Design review of a minibinder against Hexamitinae thymidine kinase

The target is thymidine kinase from Hexamitinae.

Target sequence: MVILSGGNIQLILGPMFSGKSTELIRRIRKYRAAKRSVLVVKFAADTRYSADQLSTHDMMGLPAVQASRLADVIHLVDATIDVVAIDEGQFYPDLVEHAEALANAGKTVLVTALDGNFLRKPFDVIPPLCALADHVDKLSSVCYSCFQDAPFSARITNDTAEVVIGGADMYVACCRACWNAVQAQKAAE

Starting binder sequence: SKRMRELEKEFKKLLKEHGVTVEDVRKNLREFIKAGERTLKGFFRFVFRNKDGKAIPPRMFENVFDNVFEFLDFLKYMFGDVDPDIDFQQLYRQ

Modelled complex:
């Protein structure tokens, strides 16, 4: 990864289970080691219970603020904050507006996001942000079926013998071939 | 269980074909845990390597396991004693 000077937007994309949050934390720790202050933002549904569920443990012990809209926490980004790290960026309808404004104000903006859902359809805010980003990394996982590189998310029916109550769906990472096989199986149902 | 014993037999055969011993895996797993790596891709890179540092390509595990979830359950069966606090399922969820 290239260390950028001045305001910039860095995107970390990938399917579920590709290590996006781990990579975000790695970059945050690198900036903190370089004496840069970092504000970390985690998505929370627009409910008051989300404050009780704020967990630094999910970010490997890094403190984070919760928000459902970036507008609600943008006031915390003052002259003392050098880096803004946004986990699960796909959930913020105001992502593009605020990421661009922060970068133009000289801040480093780190964003993790799902680029596509389990049907390989884009999340509305991510394609526009890709056009504005200084750097984009797309991570992959391990395919649940064939163990090769898996850039896609899929939703499968849990068919293990240990599922006693109903066939609850679950999300996995898939390569292209296995993703297509999952869709073909669901269509034949 | 019968399935886990069958998997153990095929797993050991795969390791042997690549010059990796079960004890190599146990040692490398302890090092992996100490290093704090949290991802399944990292797991494959570090744990199933021979003494020359060559890792078994992840695709070879398709020959033994039906899917990643069976593989992770097998890791608990075979290596759960290495660290009782390890949650192999979390490797995939990172």

All structures here are predicted, and each verdict on binding is computed from them rather than measured.

The first mutant carries D66E, and its predicted binding is improved over the starting design. Binder position 66 lies in a loop, where aspartate and glutamate alike only graze the target's S145. The mutation keeps the negative charge and adds a methylene of reach, but the contacts do not explain the gain. D66E is carried forward.

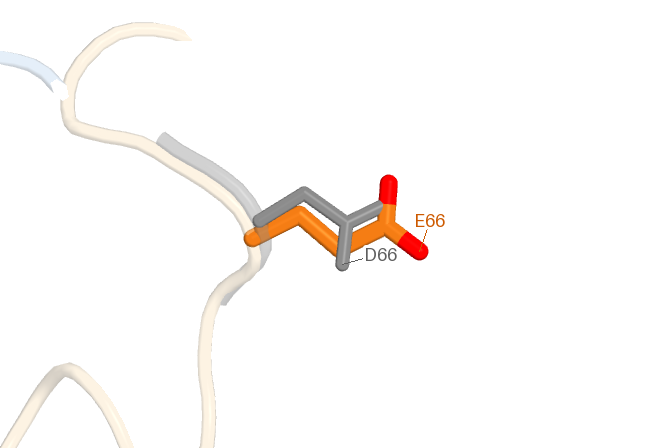
Close-up of D66E, with the old side chain gray and the new one orange; target residues, blue when shown, are too distant to appear here. Each close-up shows one of several predicted models, with close polar atoms joined by dashes; the text counts only contacts that most of the models share.

With F69S, in the binder's fifth helix, predicted binding is sharply reduced relative to the best design so far. The phenylalanine rests against the target's Y144, M170 and V172, a largely hydrophobic patch, whereas the serine mutant cannot be placed on the target with confidence. A small polar side chain probably leaves that patch uncovered. F69 stays.

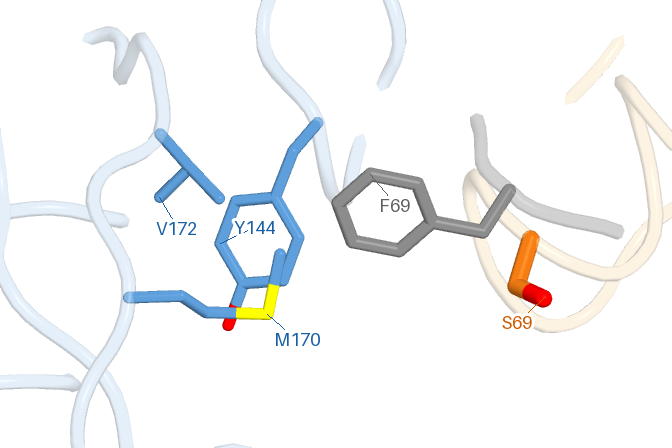
F69S beside the target's Y144, M170 and V172.

R93V, in the sixth helix, greatly reduces predicted binding. The binder's arginine lies against the target's F17, and with valine there is no reliable model of the complex. Arginine can lay its long chain and flat, charged tip along an aromatic ring, which a short, branched side chain is unlikely to reproduce. The mutation is dropped.

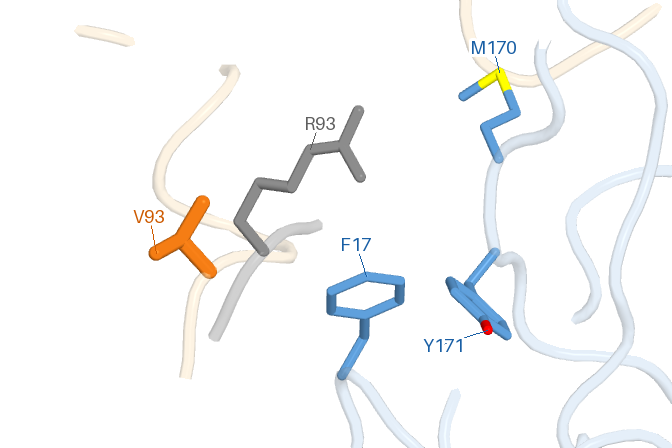
R93V with target residues F17, M170 and Y171.

The next mutant has E66Q, and predicted binding is reduced. Glutamine brushes the target's S145 just as glutamate does, and elsewhere the binder's T39 gains a contact with the target's T22. Neither observation accounts for the loss. Since the two side chains are nearly the same size, removing the charge from this loop may be what matters. E66 is kept.

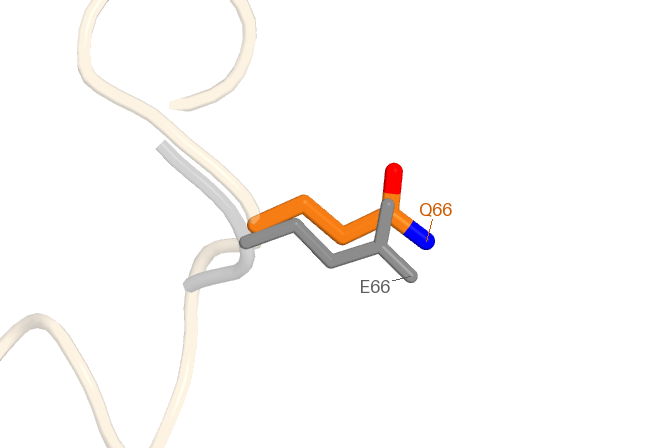
E66Q, with no target residue near enough to be drawn.

Combining V68P in the fifth helix with Q94N at the binder's C-terminus leaves predicted binding much reduced. V68 sits against the target's Y144 and F147 and shares a main-chain hydrogen bond with Y144, while Q94 has a similar bond with the target's G19. The mutant has no dependable bound arrangement. Proline lacks an amide hydrogen and restricts the backbone, making it a plausible cause, but the pair does not separate the two mutations. The mutant is set aside.

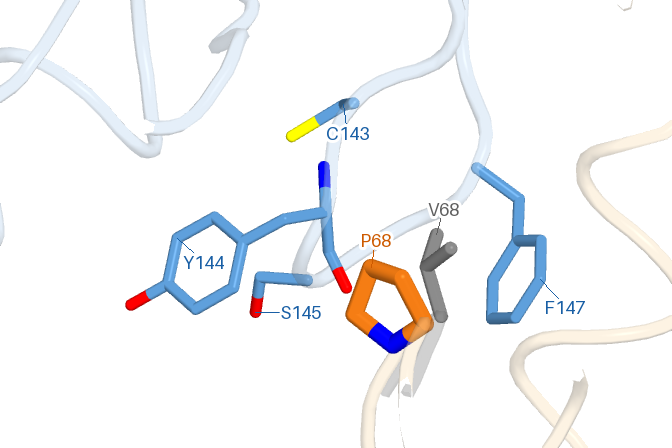
V68P near the target's C143, Y144, S145 and F147.

K41Q, in the third helix, reduces predicted binding. The binder's lysine forms a hydrogen bond with the target's S140 and a salt bridge with its D149. Glutamine bonds to the backbone of S140 and settles against S141 and V142, but the salt bridge is gone. These neutral contacts apparently do not make up for the lost charge pair, so K41 remains.

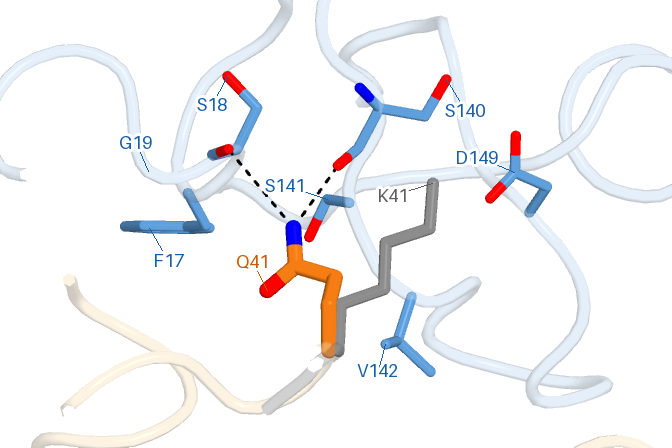
K41Q among target residues including S140, S141, V142 and D149.

For R59N, in the fourth helix, the result is a large reduction in predicted binding. The arginine only skims the target's C146, F147 and Q148, yet with asparagine the binder's position becomes uncertain. Such light contacts do not explain so large an effect. Asparagine is a poorer helix former than arginine, which might contribute. R59 is retained.

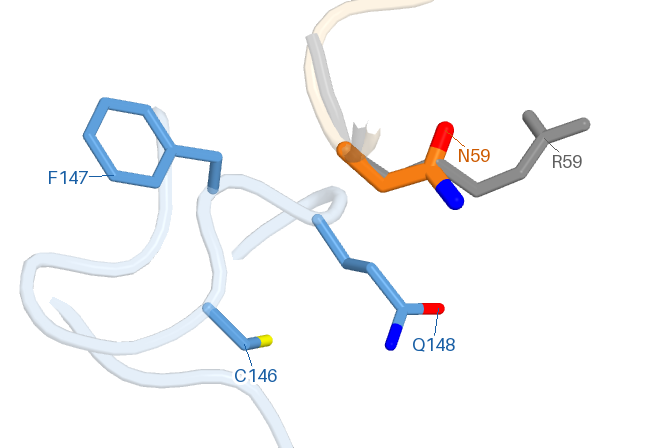
R59N alongside the target's C146, F147 and Q148.

When K41A and Q94N are made together, predicted binding is strongly reduced. No trustworthy complex emerges, so only the old contacts can be read. Alanine can supply neither the lysine's hydrogen bond to the target's S140 nor its salt bridge to D149, and the terminal mutation may disturb the backbone bond to the target's G19. A cost at binder position 41 would agree with K41Q, though the share of each mutation is unknown. The pair is not carried forward.

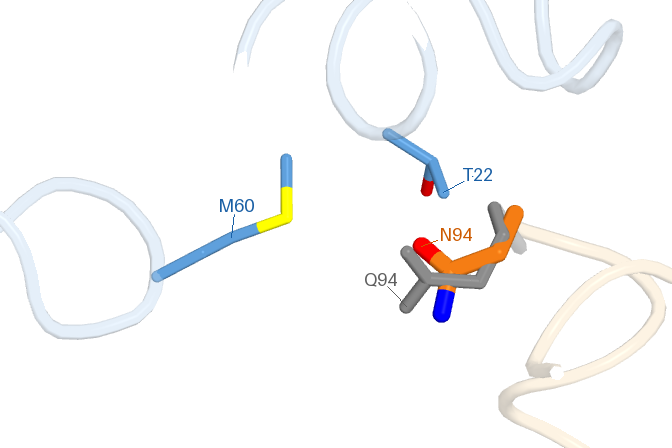
Q94N with the target's T22 and M60.

The mutant with R5K and E10L, both in the first helix, shows greatly reduced predicted binding. Neither original residue has a lasting contact with the target, so the contacts offer no explanation for why this mutant cannot be placed reliably. An indirect effect on the binder's fold is possible, for example through altered charge pairing along the helix. Both original residues stay.

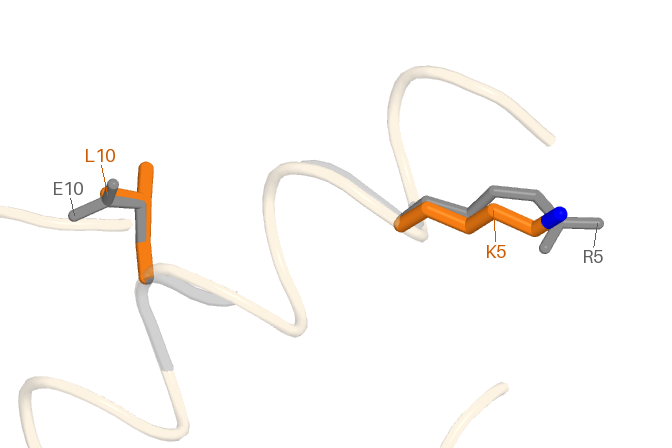
R5K and E10L, with no target residue within drawing range.

R59Y lowers predicted binding by a wide margin. The arginine's glancing contacts with the target's C146, F147 and Q148 give way to a complex too uncertain to interpret. A large aromatic residue thus fares as poorly as the small, polar asparagine. This suggests that arginine's charge or flexible length matters in a way the contacts do not show, and R59 is again kept.

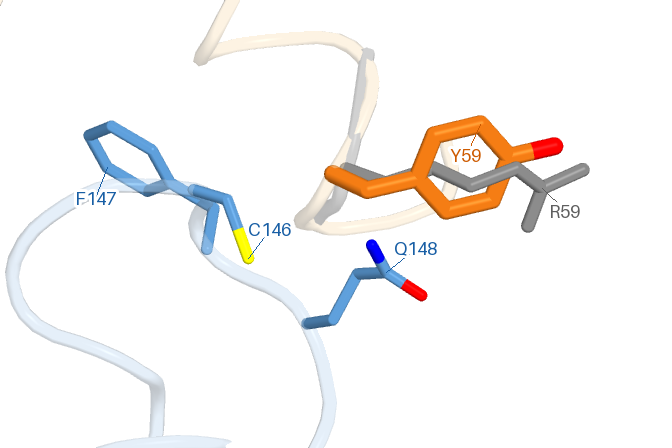
R59Y next to target residues C146, F147 and Q148.

With F44Y in the third helix and N67Y in the loop before the fifth, predicted binding is severely reduced. The binder's F44 nestles against the target's V142 and F147, and its N67 leans on the target's Y144; the mutant has no well-defined placement. A hydroxyl at position 44 may be unwelcome in a hydrophobic contact, or a bulky ring at 67 may crowd the loop. Either or both could be responsible, and neither is adopted.

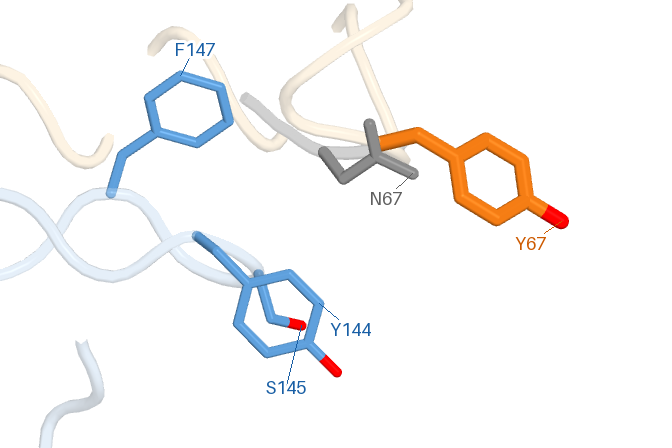
N67Y beside the target's Y144, S145 and F147.

Y92I together with Q94H, at the binder's C-terminal end, gives a steep reduction in predicted binding. Y92 contacts the target's F17 and V172 and hydrogen-bonds to the backbone of A173, while Q94 pairs through its backbone with the target's G19. The mutant's contacts cannot be assigned with confidence. Isoleucine has neither the ring nor the hydroxyl of tyrosine, which could explain the loss, but the histidine may also contribute. Both mutations are discarded.

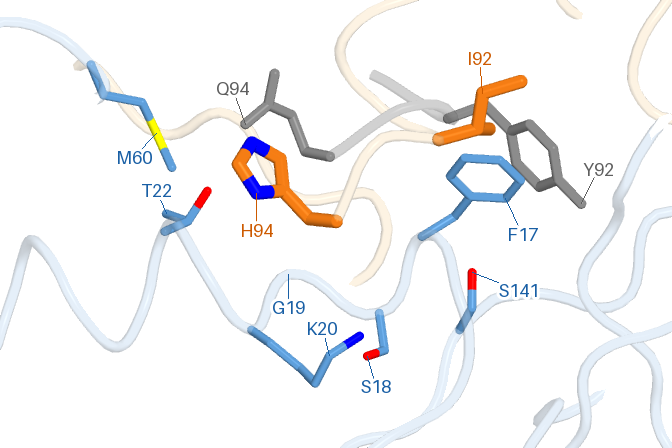
Y92I and Q94H among target residues including F17, G19, T22 and M60.

In the R93K mutant, predicted binding is greatly reduced. Lysine preserves the positive charge and much of the length of the arginine that meets the target's F17, yet no convincing bound structure results. Taken with R93V, this suggests that charge alone is insufficient and that the flat guanidinium group is what suits the aromatic ring. R93 stays.

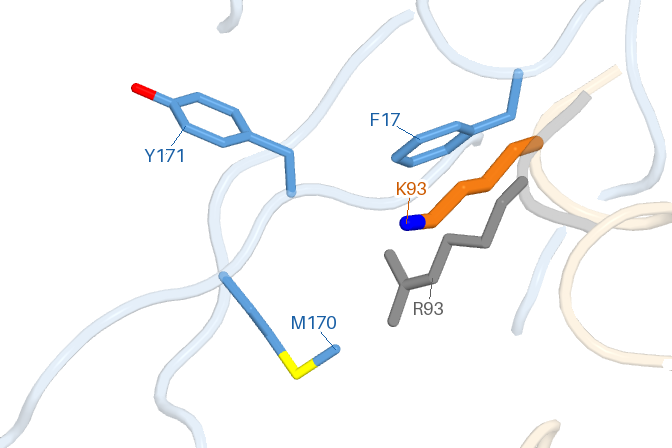
R93K near the target's F17, M170 and Y171.

Y92E, in the sixth helix, brings a large drop in predicted binding. The tyrosine covers the target's F17 and V172 and bonds to the A173 backbone, whereas the glutamate mutant finds no settled position. Replacing a ring with a carboxylate probably removes hydrophobic contact and puts a charge where it is costly to shed water. This single mutation shows that binder position 92 matters in its own right, and Y92 is retained.

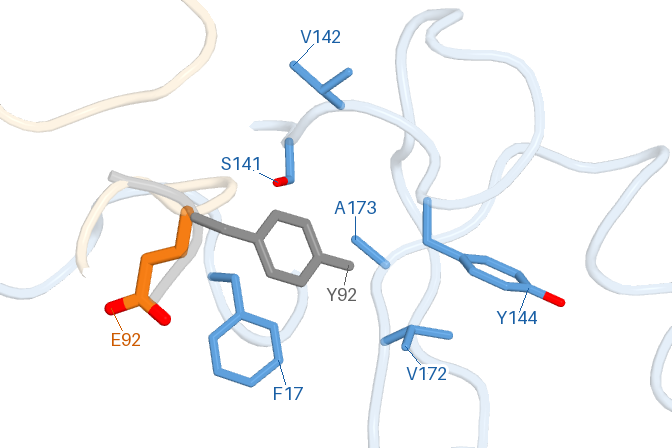
Y92E with target residues including F17, V172 and A173.

With G42E, in the third helix, predicted binding is improved. Glycine has no persistent contact with the target, while glutamate reaches out to form a salt bridge with R26, on a target helix. The added charge pair is the likely reason for the gain, and replacing a flexible glycine may also steady the binder's helix. G42E joins D66E in the best design so far.

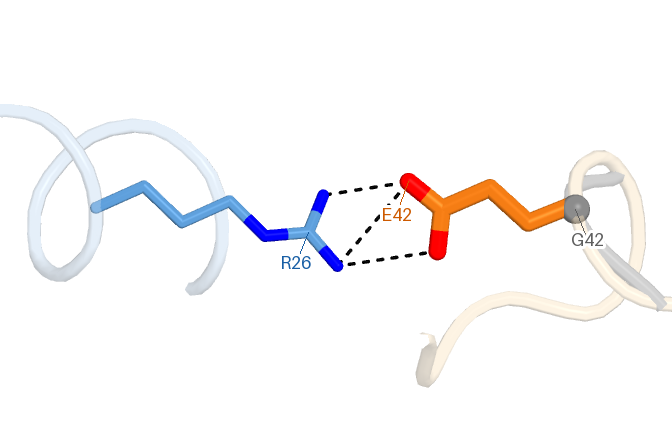
G42E and the target's R26.

Pairing E62K in the fourth helix with Q94N improves predicted binding. The lysine keeps the glutamate's contact with the target's C146 and adds a hydrogen bond to the backbone of S145, a role that suits a hydrogen-bond donor. At the binder's terminus, asparagine gives up the backbone bond to the target's G19 and only grazes G19 and T22. The new bond could outweigh the lost one, but neither mutation is tested alone, so the gain belongs to the pair. Both are carried forward.

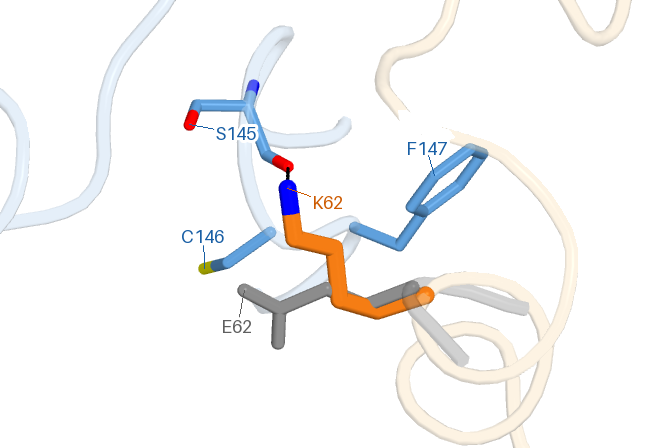
E62K alongside the target's S145, C146 and F147.

E66K leaves predicted binding essentially unchanged. Like glutamate, lysine makes only slight contact with the target's S145, and it also brushes the target's E162; elsewhere, the binder's R38 loses its contact with the target's T22. Negative charge therefore does not seem essential at position 66. A preference for a long, charged side chain would fit all four residues seen here, although lysine is tested in a different background. E66 is kept.

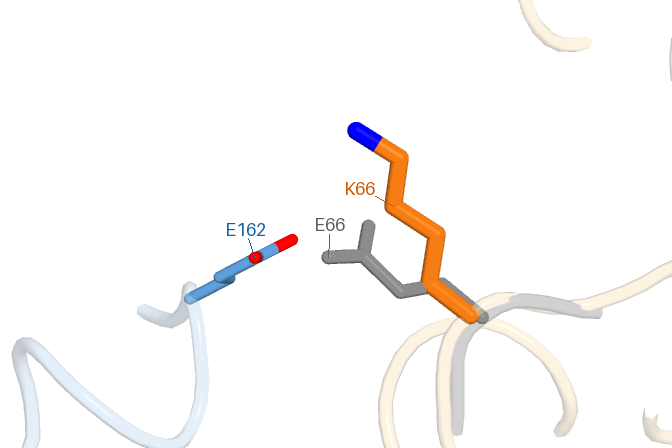
E66K with the target's E162.

The best design overall carries G42E, E62K, D66E and Q94N, and its predicted binding is greatly improved over the starting design, with a confidently modelled interface.

Final binder sequence: SKRMRELEKEFKKLLKEHGVTVEDVRKNLREFIKAGERTLKEFFRFVFRNKDGKAIPPRMFKNVFENVFEFLDFLKYMFGDVDPDIDFQQLYRN

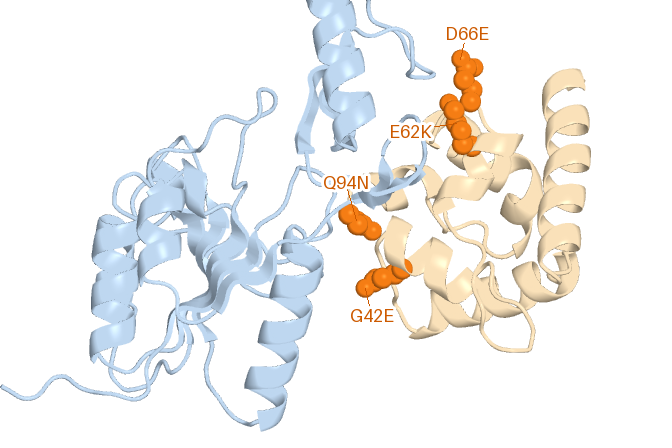
The whole final complex, with the target pale blue, the binder pale orange and the side chains changed by G42E, E62K, D66E and Q94N as orange spheres.

The predictions favor a binder that covers the target's V142, Y144, F147, M170 and V172 with hydrophobic side chains. The binder's F44, P58, F61, F65, V68 and F71 gather around the target's F147, while L40 and F44 cover V142, and V68 adds a backbone bond to Y144. Most of these roles are read from the model and not tested singly. The clearest evidence is at binder position 69, where phenylalanine spans the target's Y144, M170 and V172 and is strongly preferred to serine. At the target's F17, the predictions favor the binder's Y92, which also bonds to the backbone of the target's A173, and R93, for which even lysine is a poor substitute.

Around this core, the predictions favor complementary charges: lysine at binder position 41 for the target's D149, and glutamate at 42 for the target's R26. Lysine at 62, bonded to the backbone of the target's S145, is favored in combination with asparagine at 94. Arginine at 59 and a long, charged residue at 66 are also preferred, despite their slight contacts. The changes to avoid are shrinking or charging the aromatic residues on the hydrophobic surface, neutralizing K41 or E66, and replacing R59 or R93. On the weaker evidence of paired mutations, the predictions also argue for caution with proline at 68, tyrosine at 44 or 67, and changes to the first helix, even where it makes no steady contact with the target.